A proline stands at the start of a short helix in the target, an EthD domain-containing protein from Nocardioides. Its ring offers a small nonpolar surface between a serine and a glutamate, in a site made mostly of helices rich in alanine and methionine. The binder is an antibody Fv, with VH and VL each numbered sequentially along the chain. All structures here are predictions, and every effect comes from comparing computed interfaces, with nothing measured.

Target sequence: MFRLTVQYDVPSDPATFDTQYFSQHVPLCASIPGLQATTFSKPRVVGPGTAPYLVAELDFEDVDSFKAAMASPEMGAVAADADTLPAGRVMFTGQLSDG

Starting design: VH: EVQLVQSGPELKKPGASVKVSCKASGYTSAIGVINWVRQAPGQGLEWMGWIDLYDGDPTYADDFKGRFVFSLDTSVSTAYLQISSLKAEDTAVYYCERYDEYPNWGQGTLVTVSS VL: DIQVTQSPSSLSASVGDRVTITCITSTDVKKQLNWYQQKPGKVPKLLISGASNLQPGVPSRFSGSGSGTDFTLTISSLQPEDVATYYCLQYKKTPQTFGQGTKVEIK

Predicted starting complex, target first:
Amino acid sequence: MFRLTVQYDVPSDPATFDTQYFSQHVPLCASIPGLQATTFSKPRVVGPGTAPYLVAELDFEDVDSFKAAMASPEMGAVAADADTLPAGRVMFTGQLSDG
Amino acid sequence: EVQLVQSGPELKKPGASVKVSCKASGYTSAIGVINWVRQAPGQGLEWMGWIDLYDGDPTYADDFKGRFVFSLDTSVSTAYLQISSLKAEDTAVYYCERYDEYPNWGQGTLVTVSS
Amino acid sequence: DIQVTQSPSSLSASVGDRVTITCITSTDVKKQLNWYQQKPGKVPKLLISGASNLQPGVPSRFSGSGSGTDFTLTISSLQPEDVATYYCLQYKKTPQTFGQGTKVEIK
């Protein structure tokens, strides 16, 4: 499994962010080709430091499936919508491995 | 709305090099690719490859492995296509394309290679 | 590489006619096929993404259908401004591949 992780900063208005994210943004993600799983969490920090407001994890079979998704019009629409969300974000990818 | 603005037409001799730019104006995500598409005079569209916006990793179609190099300068939101050792058959319009909320093609860059 | 065969290569029809253009792919591309319009002297324009998703601003007389290997672009009532070359593109697998194009003209 190859994972795209998106971490969102704490928005100034969490209720507005949540409504837009879950009612508008998430349905667009369903069309991403090759997407096998999408999970969401609202994490809390353990110990010192800070946690993002929301973490989305998008899982693909492998890096080639992820790259094909990245090049798709569906991902283009998702990315354009993400830029309208009222929170900053950080994105990163990784190959999942068994522990 | 994202606009893709390409550099102007080029007239080159065989053996020279050319660098075509494709500048994204307006809001631009770090996710997606920039596609490069060639259209020789009177011919159809030909996918050359893309460059990933998140890591700058290029992918080329087989016919474009070698003399064709894609690159990014994210500091100025610009993608580049460089063609070295130009041949007469490289004469074409070169397009950049990106998918976003509003699909967008650059206006095309005519590269003419003649003696 | 996935071969994309587009038919017909050209057609001539009257204003108001229903026009159908087909693309057949050599392997299953699911719904990952786009349709583009290129008017003479203009840049290509995406009409339909994902086989059937009509792009904003594209007239409702355009529609796309199909899945797997067989895809169709339909113009329900041809208009003079629809004179163009139409291309399909599969984006399931690299290298992405365009069909060879269909030139549409008015009789």

In the starting model, that proline, P73, is surrounded by VH Y99, VL Y91 and VL S49. VH I31 lies against the target's M70, M75, A79 and M91, VH V33 and W50 meet A71, and VH Y54 meets F66. VH D57 forms a salt bridge with the target's K67. This design is the current lead as the trials begin.

The first trial changes Y to I at position 91 of VL, and the predicted result is far poorer binding. In CDR-L3, the tyrosine rests against the target's S72, P73 and E74 and hydrogen bonds to E74. With isoleucine, the model finds no reliable placement for the antibody. Isoleucine is nonpolar but has neither a flat ring nor a hydroxyl, so hydrophobicity alone seems insufficient here.

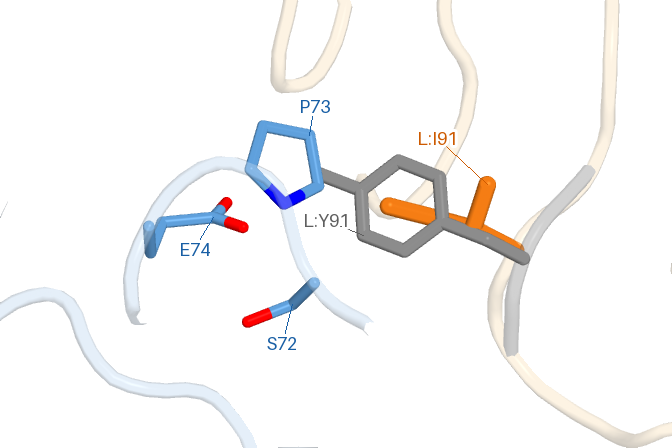
VL Y to I at position 91, with the variant laid onto the earlier design's pose, shows the old side chain in gray, the new one in orange and the target's S72, P73 and E74 in blue. In every panel, a dashed line is a polar contact in that particular model; the text follows the consensus of the predictions, so the two can differ.

With Q to N at position 32 of VL, the interface is predicted to bind far worse. This CDR-L1 glutamine lies against P33, in a loop of the target. Asparagine keeps the amide but is one methylene shorter, and the complex becomes uncertain. Lost reach is a possible cause, though an uncertain structure cannot confirm it.

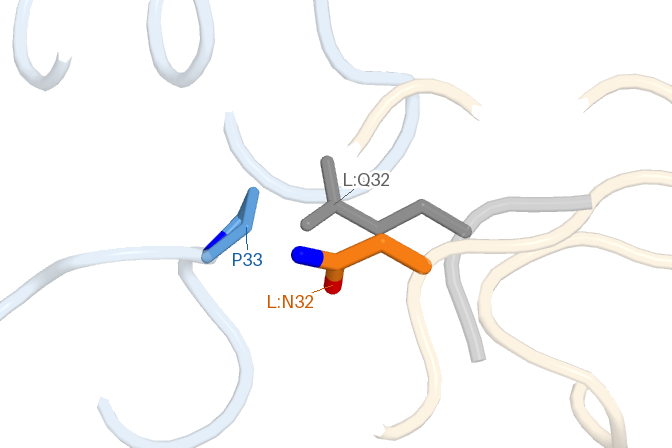
VL Q to N at position 32 appears beside the target's P33.

Changing Y to R at position 91 of VL sharply reduces modelled engagement of the target. Arginine could in principle pair with the target's E74, yet no dependable pose emerges to replace the tyrosine's packing and hydrogen bond. Taken with isoleucine, this suggests that the site favors a rigid ring with a polar tip over either a branched hydrocarbon or a flexible positive group.

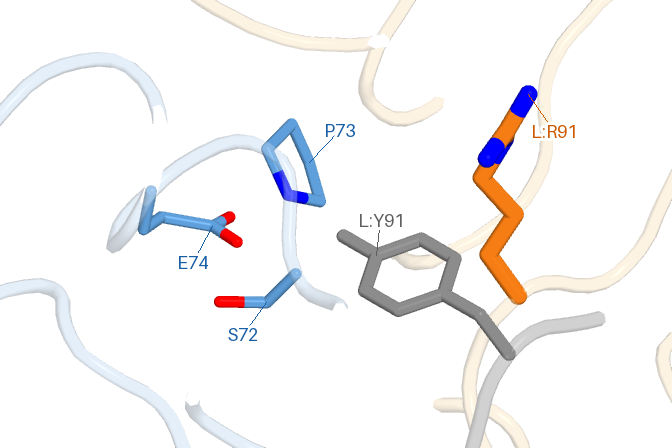
VL Y to R at position 91 is drawn with the target's S72, P73 and E74.

The next trial combines two VH mutations, D to F at position 52 and Y to E at position 99, and predicted binding worsens. D52, in CDR-H2, only grazes the target's K67, while Y99, in CDR-H3, covers S72 and P73. The variant cannot be placed with confidence, and this trial alone cannot apportion the loss between its mutations.

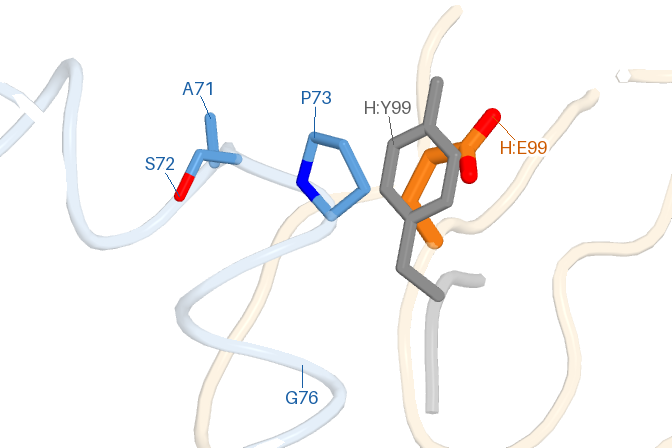
VH Y to E at position 99 is shown near the target's A71, S72, P73 and G76.

For N to Y at position 34 of VL, expected affinity falls steeply from that of the current lead. The CDR-L1 asparagine makes only a glancing contact with the target's P73, and the tyrosine variant has no settled pose. A large ring may crowd the side chains already gathered around the proline.

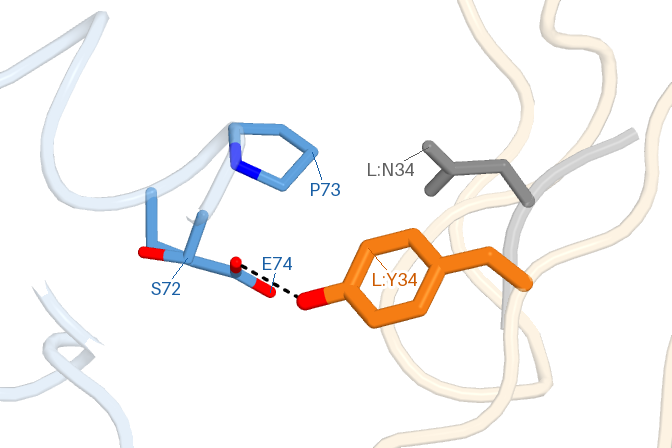
VL N to Y at position 34 appears with the target's S72, P73 and E74.

Made alone, D to F at position 52 of VH brings a gain in predicted complex formation. Where aspartate merely brushed the target's K67, phenylalanine packs against both K67 and M70. The hydrocarbon stem of lysine and the side chain of methionine are good partners for an aromatic ring, which probably explains the gain. The earlier paired loss now points toward the glutamate at VH position 99. The variant with VH F52 becomes the current lead.

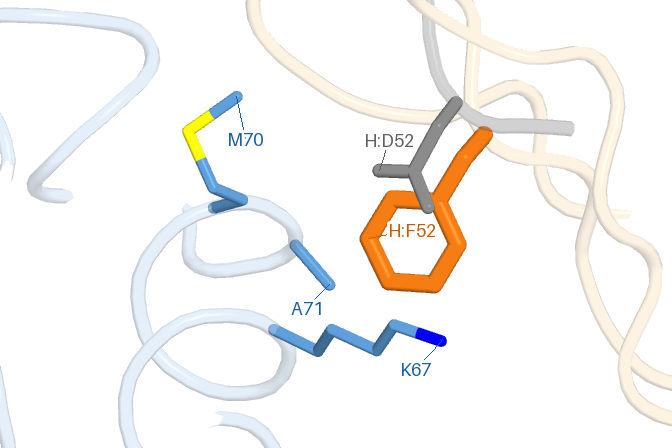
VH D to F at position 52 is drawn with the target's K67, M70 and A71.

On this new background, Q to N at position 32 of VL gives poorer predicted binding. This time the model places the complex, and asparagine touches the target's P33 just as glutamine does. The contacts therefore do not explain the decline, although its direction matches the earlier trial.

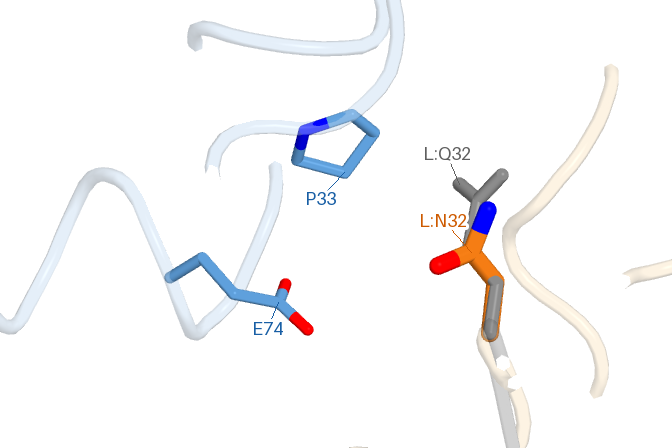
VL Q to N at position 32 is shown near the target's P33 and E74.

The variant with V to L at position 33 of VH is expected to bind far worse. Valine in CDR-H1 sits against the target's A71, whereas leucine leaves the model without a credible pose. Alanine's methyl group lies close to the helix backbone, so there may be no room to absorb a longer, differently branched partner.

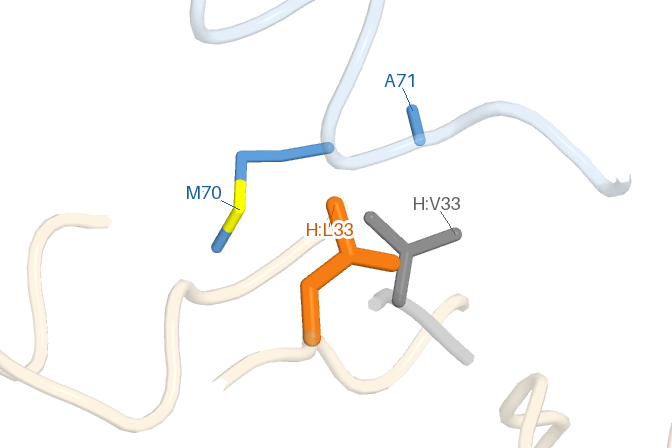
VH V to L at position 33 appears beside the target's M70 and A71.

Pairing P to T at position 58 of VH with Q to N at position 32 of VL reduces computed engagement. Neither residue at CDR-H2 position 58 holds a consistent contact, and VL N32 still meets the target's P33. New contacts appear from VH W50 to K67, VH Y99 to A71 and VL Y91 to P33, yet they bring no net benefit. Since the VL mutation is unfavorable alone, it could account for the decline, and the threonine's own effect remains unknown.

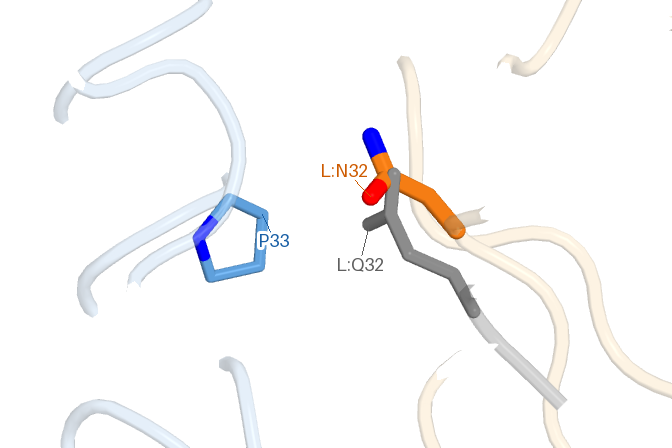
VL Q to N at position 32 is drawn next to the target's P33.

When the mutation is N to F at position 34 of VL, predicted binding worsens. Phenylalanine does pack against the target's P73, which asparagine hardly reaches, so the direct contact gives no reason for the loss. Both aromatic replacements are unfavorable here, perhaps because bulk at this position, near where VL meets VH, disturbs neighboring side chains.

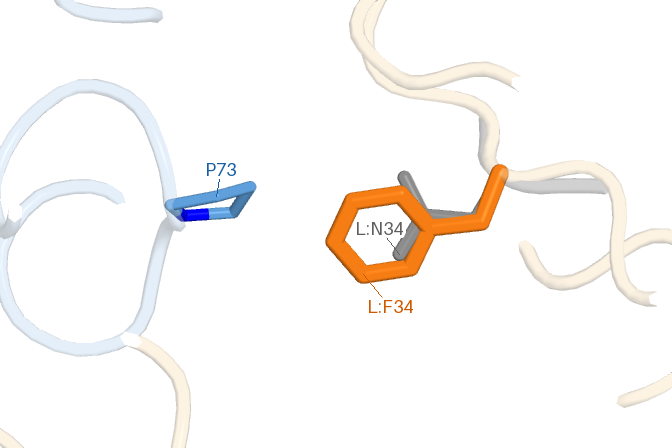
VL N to F at position 34 is shown with the target's P73, the old binder laid onto the new pose.

With Y to E at position 27 of VH, expected affinity stays about level with the current lead. The CDR-H1 tyrosine only skims the target's D83, and glutamate makes no lasting contact. This marginal touch apparently contributes little in this design. The mutation is not carried forward.

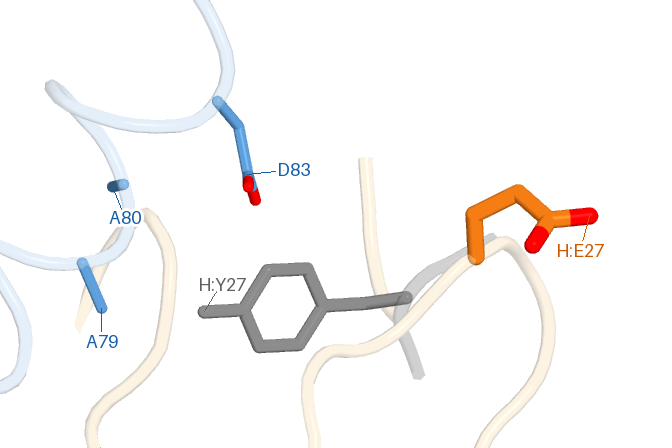
VH Y to E at position 27 appears near the target's A79, A80 and D83.

Together, E to S at position 101 of VH and V to S at position 29 of VL yield a gain in modelled binding. The CDR-H3 glutamate lies against the target's A80, a contact that serine gives up, while VL position 29 in CDR-L1 has no steady contact before or after. Elsewhere, VH Y27 now packs against D83 and VH D100 against G76. The benefit may come from a small reseating of the loops, but neither mutation can be credited separately. Both enter the current lead.

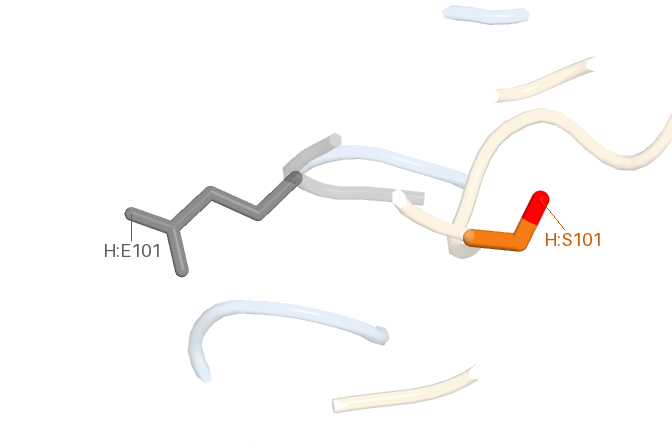
VH E to S at position 101 is shown with the old binder laid onto the new pose and no target residue close enough to draw.

Changing Y to V at position 99 of VH leads to far poorer predicted binding. Valine still touches the target's P73 but no longer reaches S72. Other contacts also disappear, from VH Y27 to D83 and from VH I31 to M75. The broad tyrosine ring seems to help seat VH as a whole, beyond covering the proline.

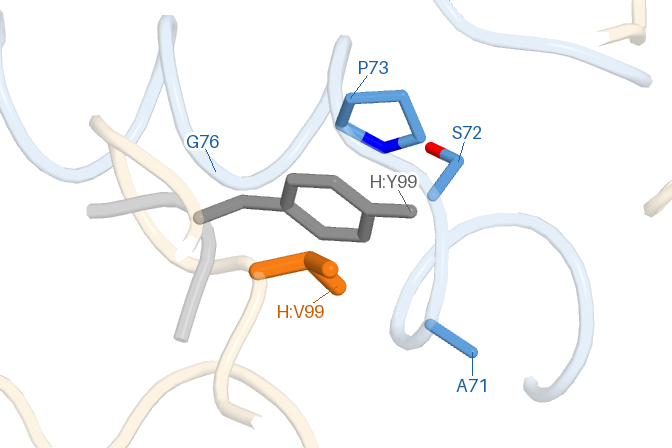
VH Y to V at position 99 is drawn with the target's A71, S72, P73 and G76.

For the variant with D to R at position 55 of VH, the computed interface binds worse. In the current lead, this CDR-H2 aspartate forms a salt bridge with the target's K67. Arginine has no stable contact with the target. Reversing the charge removes an ion pair and brings a positive group near the lysine, a likely reason for the decline.

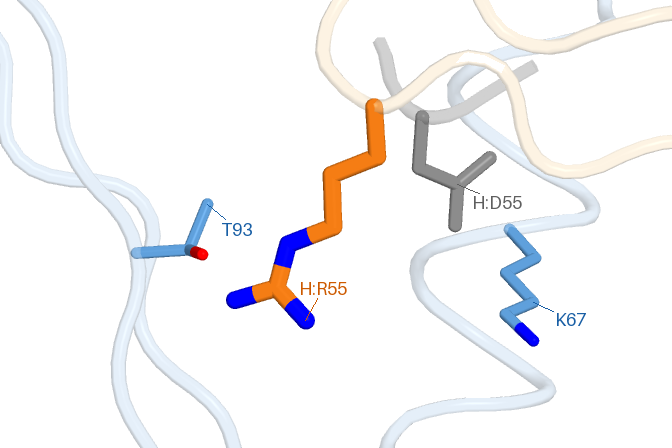
VH D to R at position 55 appears with the target's K67 and T93.

The mutation S to F at position 49 of VL improves predicted engagement of the target. Serine at this framework position touches only P73. Phenylalanine keeps that contact and extends along the helix to E74 and A77. The ring probably fills open space over the proline, the alanine and the stem of the glutamate, space that VL position 34 apparently cannot use to advantage. VL F49 joins the current lead.

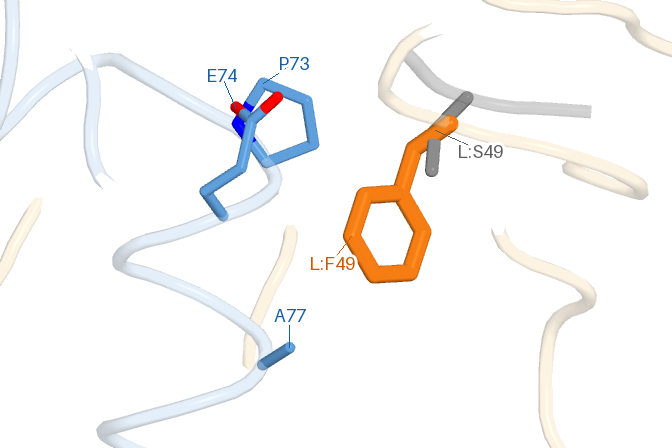
VL S to F at position 49 is shown against the target's P73, E74 and A77.

With Y to D at position 99 of VH, modelled binding worsens greatly. Aspartate scarcely touches the target's S72 and P73, which tyrosine covers. VH I31 also loses M75, and VL F49 loses A77. Because uncharged valine is also strongly unfavorable, the common cause is more plausibly the missing ring than the added charge.

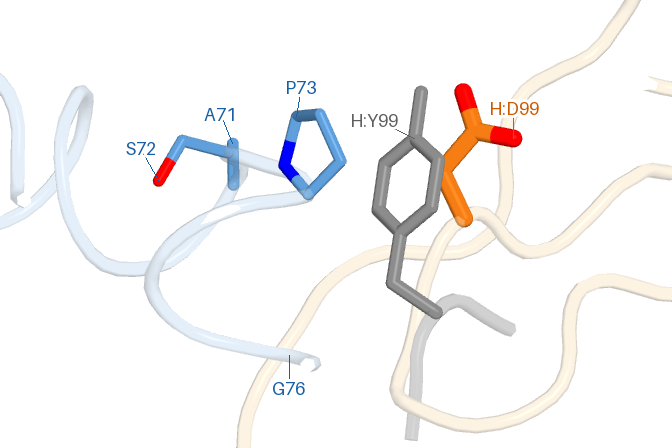
VH Y to D at position 99 is drawn near the target's A71, S72, P73 and G76.

For I to K at position 31 of VH, expected affinity drops far below that of the current lead. The CDR-H1 isoleucine nestles among the target's M70, M75, A79 and M91, while lysine retains only M91. Contacts from VH Y54 to M70 and from VH D100 to G76 vanish too. This nonpolar hollow likely offers nothing to repay the cost of stripping water from a charged amine.

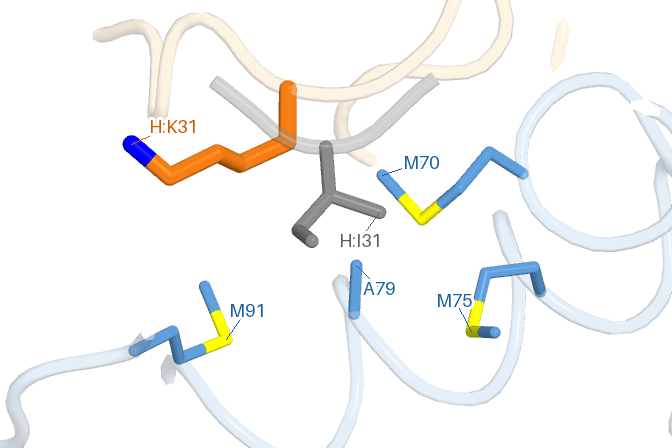
VH I to K at position 31 appears among the target's M70, M75, A79 and M91.

The best design overall carries VH F52 and S101 with VL S29 and F49. It is predicted to bind far better than the starting design, and its interface is modelled with confidence.

Final design: VH: EVQLVQSGPELKKPGASVKVSCKASGYTSAIGVINWVRQAPGQGLEWMGWIFLYDGDPTYADDFKGRFVFSLDTSVSTAYLQISSLKAEDTAVYYCERYDSYPNWGQGTLVTVSS VL: DIQVTQSPSSLSASVGDRVTITCITSTDSKKQLNWYQQKPGKVPKLLIFGASNLQPGVPSRFSGSGSGTDFTLTISSLQPEDVATYYCLQYKKTPQTFGQGTKVEIK

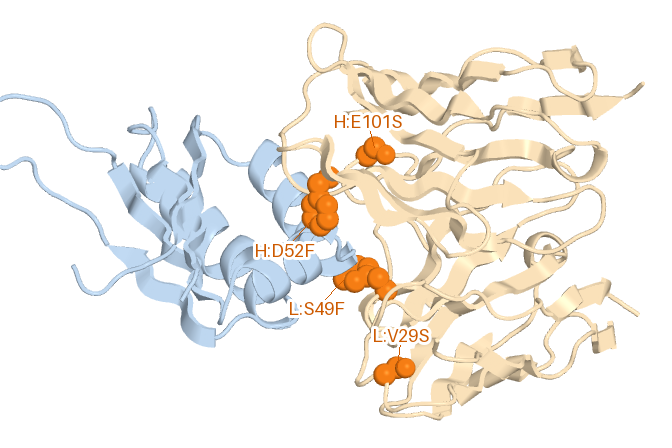
The whole final complex shows the target in pale blue and the binder in pale orange, with side chains that differ from the start as orange spheres.

Against this target, the predictions favor aromatic rings around P73: tyrosine at VH 99, tyrosine at VL 91 with its hydrogen bond to E74, and phenylalanine at VL 49 reaching toward A77. They favor a nonpolar side chain, isoleucine at VH 31, in the target's methionine-rich hollow, and a compact valine at VH 33 against A71. The target's K67 is best served by phenylalanine at VH 52 alongside it and by aspartates at VH 55 and 57 pairing with its charge, though only the first of those aspartates is tested. Glutamine at VL 32 is preferred beside P33, and the serines at VH 101 and VL 29 are supported only as a pair.

The predictions argue against replacing either tyrosine at the proline with a nonaromatic residue, putting positive charge at VH 31 or 55, shortening VL 32, or adding bulk at VH 33 or VL 34. They favor new rings at VH 52 and VL 49, where a small polar residue leaves nonpolar target surface uncovered and the larger side chain appears to have room.